The target is a protein containing an alpha-D-phosphohexomutase C-terminal domain, and the sequence shown may be just one domain of it.

Target sequence: MSAVIAPIDTRCRSGEINSRVAGIPSKLSQMEERYNDAQIDHLDGLTISYPDWWMNVRPSNTEPLLRLNVEGDTLALMEQHRDEALALIRS

The starting design is a 66-residue helical minibinder: SLSAAAEALYRFLVARGYIDEYESPNDLLFGFHRMMRAYRRGEISPEEAEEARALYRRVRAEADAR

The predicted pose of the binder on its target:
């Protein structure tokens, strides 16, 4: 029985979602507070990582926009956390 | 077309299996984060993770300069 090499599954990715915000620094601080139990790094905007999902929030340099990308181990994880993150970004 | 930094990161990630070589180079964000997840899980060395981060930093520097 030969091993099957699984292809990279891209369906658990959100795609890039843009949202207008009143203030980028304040919203990023709000997100860091909400997700303060995650691994956080600022290599590329704001990256928030958990063992089974992650998100990246990248500010626009020219517009009051935040760009969200989410990936999870399952579609359900991705969609759950995408929707929670968007609710916070757009509040 | 890819910048020199983006091409270097793309080749680095493909060589290590974090991007399928038949996929679009536009998958750099996700390929990079798959590798960082492998690092967090203890599957790659700190040195290899830092090499990936250095390449990604160059990609972002070039993108931000545009």
């Amino acid at each position: 029985m030969s091993a099957v090499i699984a292809p990279i599954d891209t369906r658990c990715r959100s795609g890039e979602i843009n949202s207008r915000v009143a203030g980028i620094p304040s919203k990023l601080s709000q997100m860091e507070e909400r997700y303060n139990d995650a691994q956080i790094d600022h290599l590329d905007g704001l990256t928030i990582s958990y063992p089974d999902w992650w998100m990246n929030v990248r500010p626009s340099n020219t517009e009051p926009l935040l760009r969200l990308n989410v990936e999870g181990d399952t579609l359900a994880l991705m969609e759950q956390h995408r929707d929670e993150a968007l609710a916070l970004i757009r509040s | 077309s890819l910048s020199a930094a983006a091409e270097a990161l793309y080749r680095f990630l493909v060589a290590r299996g974090y991007i399928d070589e038949y996929e679009s180079p536009n998958d750099l964000l996700f390929g990079f984060h798959r590798m960082m997840r492998a690092y967090r899980r203890g599957e790659i060395s700190p040195e290899e993770a830092e090499e990936a981060r250095a390449l990604y930093r160059r990609v972002r520097a070039e993108a931000d300069a545009r």

The site on the target is a face of beta strands that includes Thr47, Ser49, Trp54, Asn56, Arg58, Arg67, Asn69 and Glu71. The surrounding loops contribute Ile5, Ile8, Arg13, Leu43, Asp44, Pro51 and Asp73, among others. The binder meets this surface mainly with its second and third helices.

All structures and effects described here come from computational prediction and may not reflect real binding. Each mutant is made from the incumbent, the best design so far, and compared with it. Swapped residues always belong to the binder.

## Mutant 1: positions 29 and 32

The variant with Leu29 to Gly and Phe32 to Tyr is predicted to bind the target far worse. In helix 2 of the incumbent, Leu29 rests on the target's Trp54, Asn56 and Asn69, and Phe32 on its Leu43. The mutant has no reliable docked structure. Glycine removes a hydrophobic side chain and tends to loosen helices, while tyrosine adds a hydroxyl near a nonpolar contact, so either swap could be responsible.

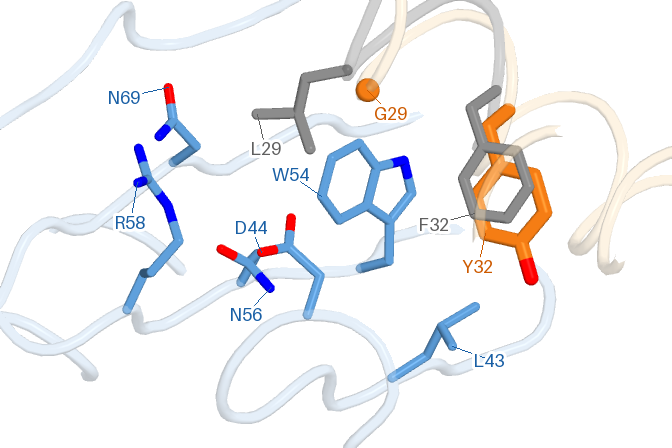
Leu29 to Gly and Phe32 to Tyr near the target's Leu43, Trp54, Asn56 and Asn69, with old side chains gray, new ones orange and target residues blue. In every panel, a dashed line is a polar contact in that particular model; the discussion ignores those that don't recur across predictions.

## Mutant 2: positions 17 and 56

With Gly17 to Phe and Tyr56 to Glu, predicted affinity sinks far below the incumbent's. Gly17, in a loop, only grazes the target's Ile8. Tyr56, in helix 3, lies against the target's Leu43 and Asp44 and hydrogen-bonds to the latter. No dependable pose emerges. Trading that ring for a negative charge near Asp44 is a plausible cause, though the loop swap may contribute.

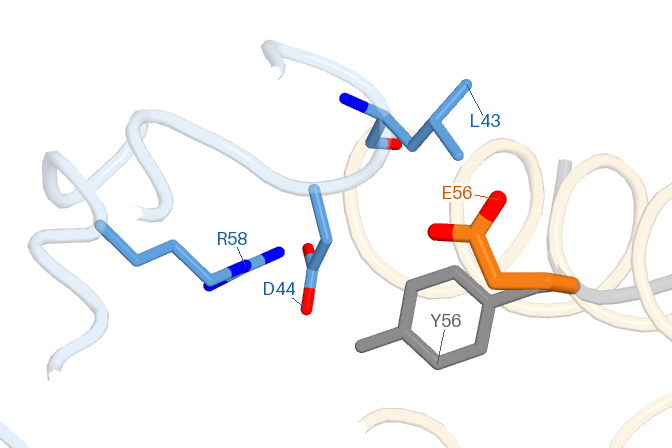
Tyr56 to Glu beside the target's Leu43, Asp44 and Arg58.

## Mutant 3: position 60

Here Arg60 to His lowers predicted binding. Arg60, in helix 3, forms a salt bridge with the target's Asp44 and lies against its Arg58 despite their like charges. The mutant cannot be placed with confidence. Histidine is shorter and mostly neutral, so it probably cannot replace the bridge.

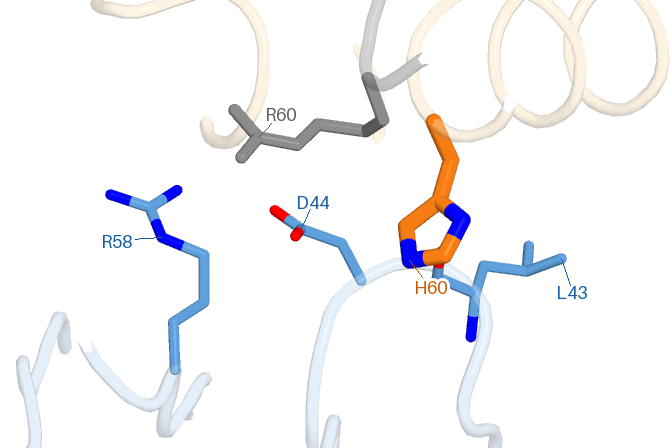
Arg60 to His beside the target's Leu43, Asp44 and Arg58.

## Mutant 4: position 34

Versus the incumbent, the Arg34 to Pro variant is predicted to be a much weaker binder. Arg34, in helix 2, touches the target's Ile8 and pairs with its Glu71, close to the like-charged Arg13. The mutant's docking is uncertain. Proline gives up the charge and also lacks the backbone NH that a helix relies on, and both probably hurt.

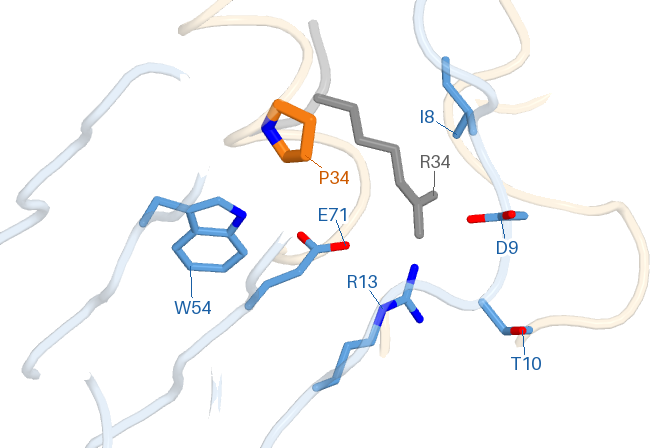
Arg34 to Pro near the target's Ile8, Arg13 and Glu71.

## Mutant 5: position 34

The Arg34 to Leu variant binds the target worse in the model. Leucine suits a helix and would relieve any repulsion from the target's Arg13, yet it too yields no trustworthy pose. This suggests that the salt bridge to Glu71 matters in its own right, apart from the shape of the helix.

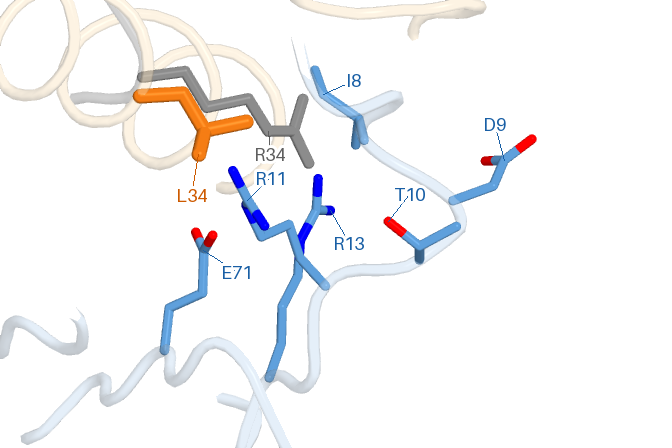
Arg34 to Leu near the target's Ile8, Arg13 and Glu71.

## Mutant 6: position 14

The Val14 to Lys variant's predicted affinity rises above the incumbent's. Neither side chain makes lasting contact with the target from this spot in helix 1, so the interface does not explain the gain. Lysine favors helices more than valine does and may steady the fold. This mutant becomes the incumbent.

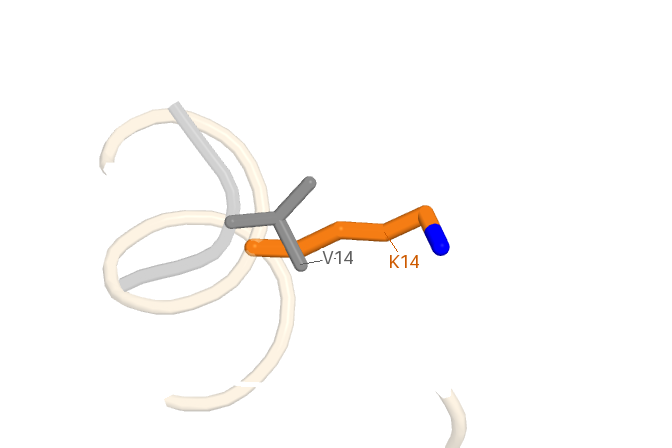
Val14 to Lys, with no target residue close enough to be drawn.

## Mutant 7: position 30

Here Phe30 to Leu sharply lowers predicted binding. From helix 2, the Phe30 ring packs against the target's Arg13, Trp54, Asn69 and Glu71. With leucine, the model finds no convincing placement. Hydrophobicity alone seems insufficient, perhaps because this patch calls for a broad, flat ring.

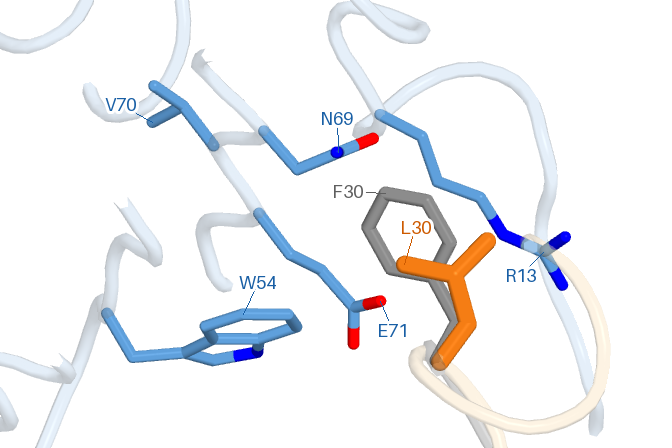
Phe30 to Leu among the target's Arg13, Trp54, Asn69 and Glu71.

## Mutant 8: positions 26 and 60

Versus the incumbent, the variant with Asn26 to Leu and Arg60 to Ser is expected to be a far weaker binder. Asn26, in helix 2, hydrogen-bonds to the target's Asn69, whereas leucine merely brushes Asn69 and Glu16. Ser60 still touches the target's Asp44 but loses the salt bridge and the contact with Arg58. Each swap removes a polar interaction, and their costs cannot be separated.

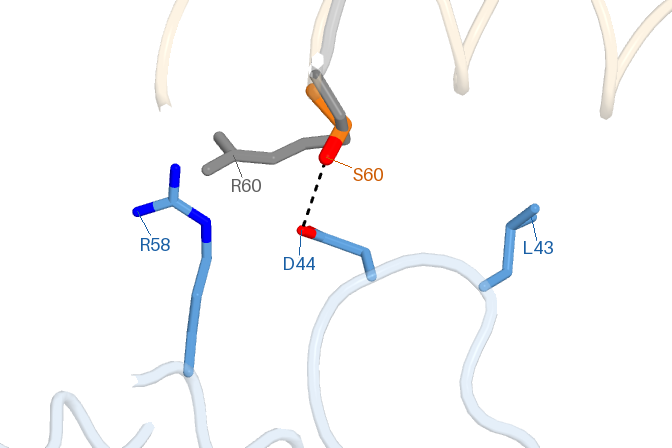
Arg60 to Ser beside the target's Leu43, Asp44 and Arg58.

## Mutant 9: position 33

The His33 to Asn variant is predicted to bind the target worse. His33, in helix 2, sits against the target's Trp54. Asparagine keeps that contact and adds a hydrogen bond to the target's Ser49, but the binder docks differently. The histidine ring may help set the original orientation, and the new bond does not appear to compensate for its loss.

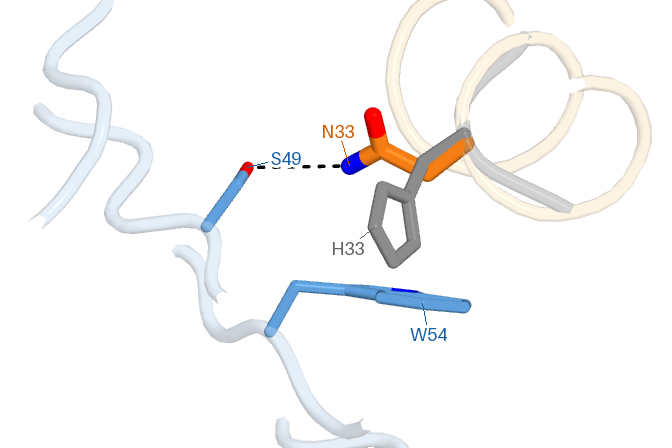
His33 to Asn near the target's Ser49 and Trp54, with the old binder laid onto the new pose.

## Mutant 10: position 66

With Arg66 to Gln, computed affinity climbs above the incumbent's. This is the binder's last residue, and it has no persistent target contact before or after. The swap removes a positive charge from the tail, but the contacts offer no reason for the gain. Gln66 joins Lys14 in the new incumbent.

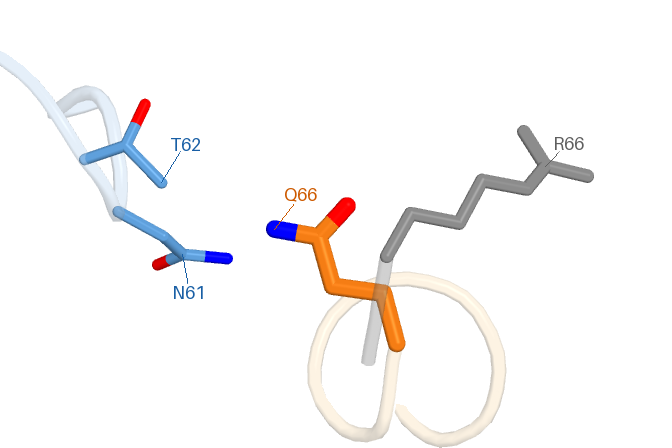
Arg66 to Gln near the target's Asn61 and Thr62.

## Mutant 11: positions 1 and 51

Here Ser1 to Gly and Glu51 to Arg keep predicted binding about steady. Neither the N-terminal residue nor position 51 in helix 3 engages the target in either design. Elsewhere, the binder's Arg41 gains a salt bridge to the target's Asp73, with no evident net benefit. The incumbent stays.

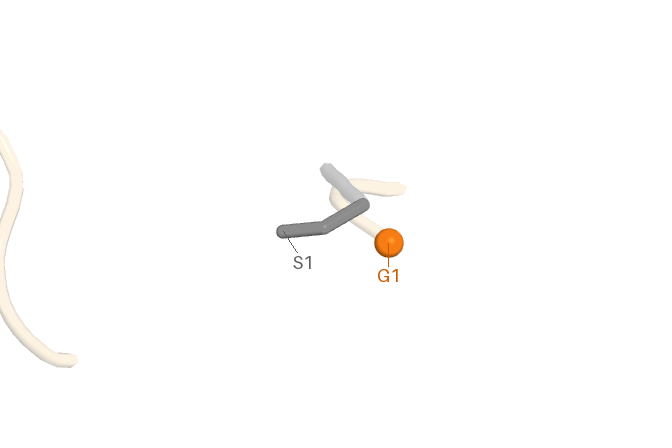
Ser1 to Gly, with no target residue close enough to be drawn.

## Mutant 12: positions 53 and 56

Versus the incumbent, the variant with Arg53 to Met and Tyr56 to Asn is predicted to be much the weaker binder. Met53, in helix 3, leans on the target's Leu43 as arginine does. Asn56 hardly reaches Leu43 and Asp44, and the tyrosine's hydrogen bond is gone. The binder's Phe32 and Arg57 also lose Leu43, and its Arg34 loses a bond to the target's Asp9 backbone. New polar contacts from the binder's Arg40 and Asp64 do not make up the difference. Losing the ring is the likelier cause, although neither swap is tested alone.

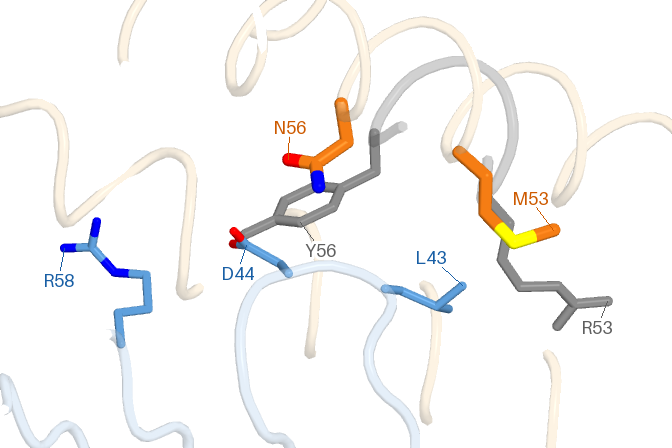
Tyr56 to Asn and Arg53 to Met beside the target's Leu43, Asp44 and Arg58.

## Mutant 13: position 37

The Arg37 to Asn variant binds the target far worse in the prediction. Arg37 reaches from helix 2 to hydrogen-bond with the target's Pro51 backbone and form a salt bridge with its Asp73. Asparagine does neither and only skims Ser49 and Trp54. The binder's Arg40 gains a bond to Ser49, but its Arg34 loses the Asp9 backbone and its Arg60 loses Arg58. Both length and positive charge probably matter here.

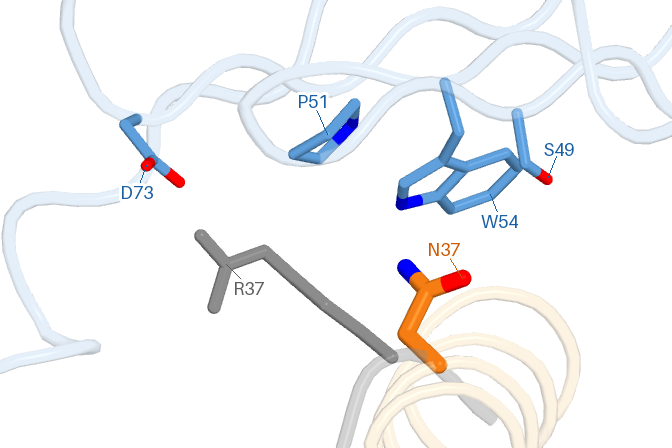
Arg37 to Asn near the target's Ser49, Pro51, Trp54 and Asp73.

## Mutant 14: positions 17 and 23

With Gly17 to His and Glu23 to Arg, predicted affinity rises above the incumbent's. Both positions lie in loops. Where glycine just grazes the target's Ile8, histidine settles against its Ile5. Position 23 has no regular target contact either way. The added packing could explain the gain, but so could the charge reversal. Both swaps are carried into the new incumbent.

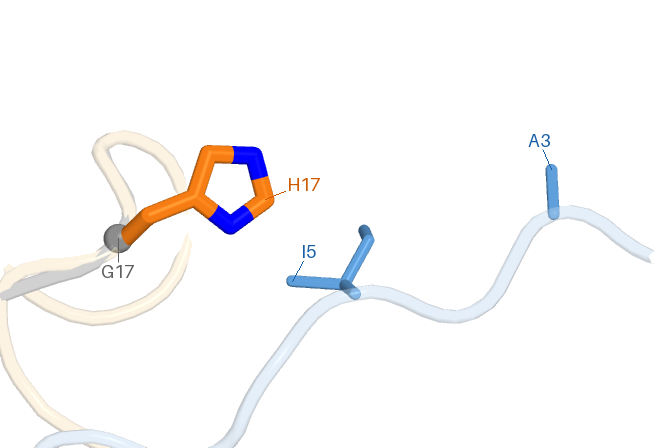
Gly17 to His near the target's Ala3 and Ile5.

## Mutant 15: position 60

Here Arg60 to Leu greatly lowers expected binding. Leucine packs against the target's Leu43 and Asp44 but gives up the salt bridge and the Arg58 contact. Elsewhere, the binder's Asp27 and Arg53 gain salt bridges to the target's Arg13 and Asp41, and its Arg40 meets Gln39. These additions apparently cannot replace the charge pair with Asp44.

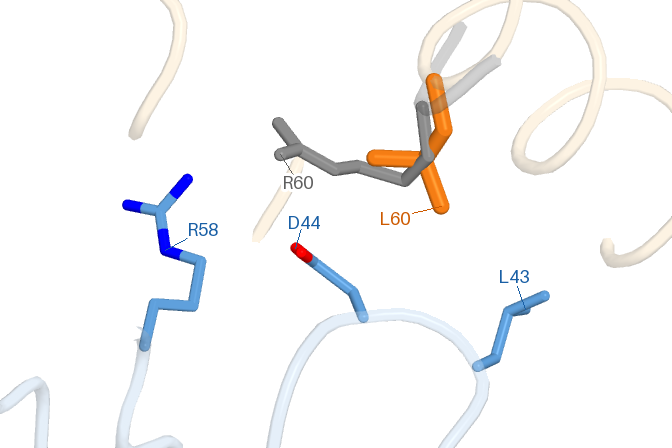
Arg60 to Leu beside the target's Leu43, Asp44 and Arg58.

## Mutant 16: position 29

Versus the incumbent, the Leu29 to Tyr variant is modelled as a far weaker binder. Leucine fits against the target's Trp54, Asn56 and Asn69, while the tyrosine mutant has no credible docked arrangement. A longer, rigid ring with a polar tip may not fit the space that leucine fills.

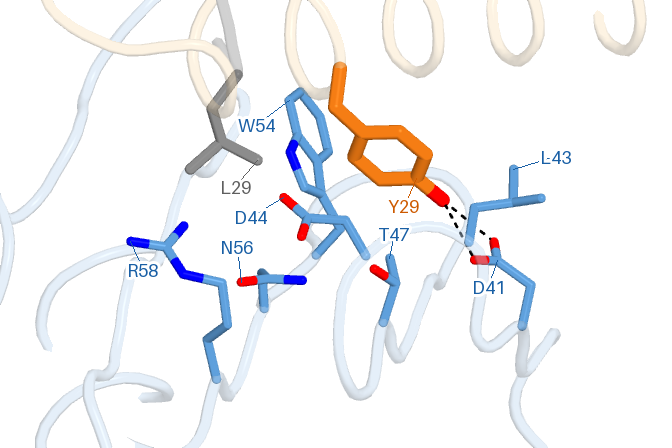
Leu29 to Tyr near the target's Leu43, Thr47, Trp54 and Asn56.

## Mutant 17: position 60

The Arg60 to Glu variant is predicted to bind the target much worse. Glutamate still touches the target's Asp44, so an attractive pair becomes a pair of like charges. The binder's Arg34 also loses its bond to the target's Asp9 backbone. Although a negative charge might seem to suit the nearby Arg58, no salt bridge forms with it.

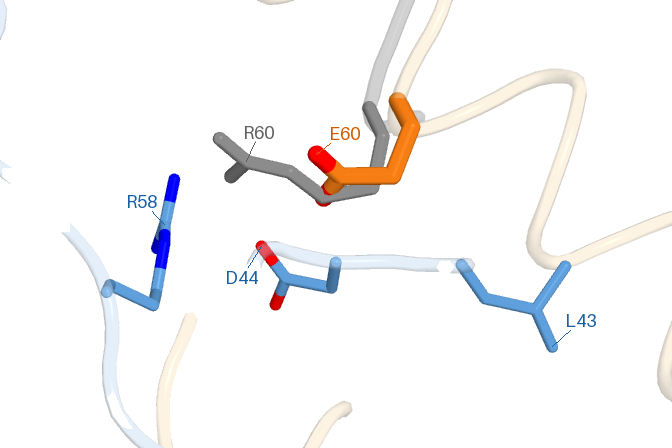
Arg60 to Glu beside the target's Leu43, Asp44 and Arg58.

## Mutant 18: positions 29 and 30

With Leu29 to Phe and Phe30 to Tyr, computed affinity falls far below the incumbent's. Both residues keep their packing partners, and Tyr30 adds hydrogen bonds to the target's Asn69 and Gly15 backbone. However, the binder's Asp20 and Arg34 lose hold of the target's Ile8. The binder's Asp27 pairs with the target's Arg13, but its Arg23 also comes near that positive charge. The extra bulk may shift the binder off Ile8, though neither swap can be singled out.

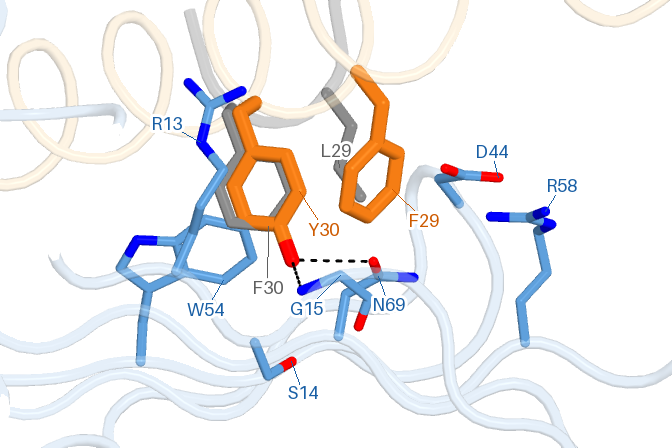
Phe30 to Tyr and Leu29 to Phe near the target's Arg13, Gly15, Trp54 and Asn69.

## Mutant 19: positions 53 and 60

Here Arg53 to Tyr and Arg60 to His steeply lower predicted binding. Tyr53 keeps the contact with the target's Leu43. His60 touches Leu43 and Asp44 and bonds to the Leu43 backbone, but the salt bridge is gone. The binder's Asn26 switches from the target's Asn69 to Arg58, its Phe32 leaves Leu43, and its Arg37 loses the Pro51 backbone while meeting Trp54. His60 alone is already unfavorable in an earlier design, so it probably accounts for part of the drop.

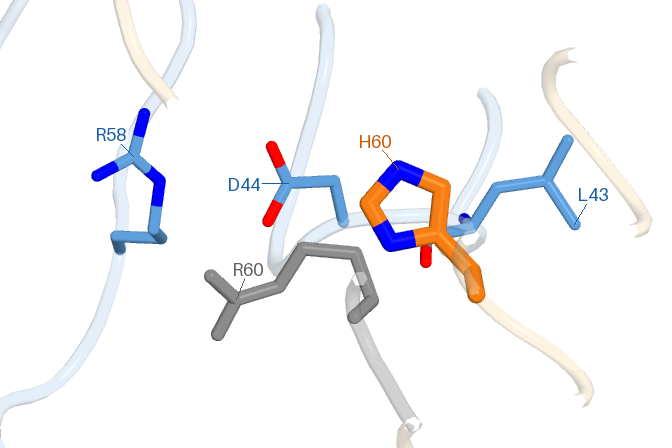
Arg60 to His beside the target's Leu43, Asp44 and Arg58.

## The final design

The best design overall is mutant 14, which carries Val14 to Lys, Gly17 to His, Glu23 to Arg and Arg66 to Gln. It is predicted to bind far better than the start, and its interface is modelled with confidence.

Final sequence: SLSAAAEALYRFLKARHYIDEYRSPNDLLFGFHRMMRAYRRGEISPEEAEEARALYRRVRAEADAQ

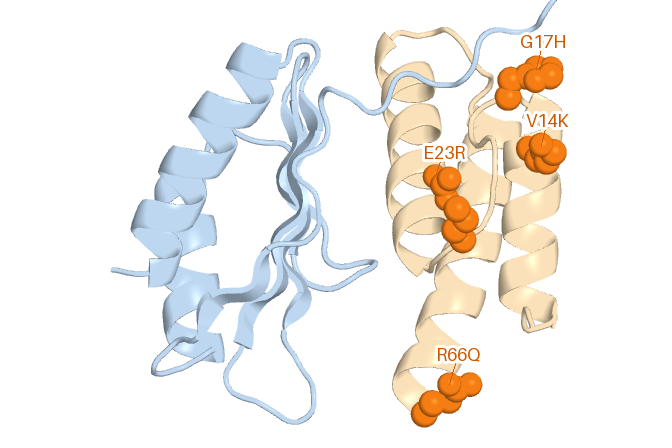
The whole final complex, with the target pale blue, the binder pale orange and side chains that differ from the start shown as orange spheres.

## What this target wants

On the strand face around the target's Trp54, the predictions favor a medium-sized aliphatic side chain at binder position 29, a phenylalanine ring at 30 and histidine at 33. Beside them, the binder's Asn26 hydrogen-bonds to the target's Arg67 and Asn69. The target's Leu43 is covered by the binder's Phe32, Arg53, Tyr56 and Arg57, with Tyr56 also bonding to Asp44. Support for Asn26, Phe32, Arg53 and Tyr56 comes only from paired swaps, and Arg57 is untested.

The predictions also favor long, positive side chains facing the target's acids: Arg34 to Glu71, Arg37 to Asp73 and Arg60 to Asp44. Every replacement tried at these positions weakens predicted binding, even though Arg34 and Arg60 each sit near a target arginine.

The modelled gains all come from the rim or away from the interface. Of the retained swaps, only His17 touches the target, at Ile5, near where the binder's Asp20 holds Pro7 and Ile8. The predictions favor exploring such peripheral positions while leaving the core alone. They argue against proline or glycine in the contacting part of helix 2, markedly larger or smaller core side chains, acids facing Asp44, and giving up an established salt bridge for new contacts elsewhere.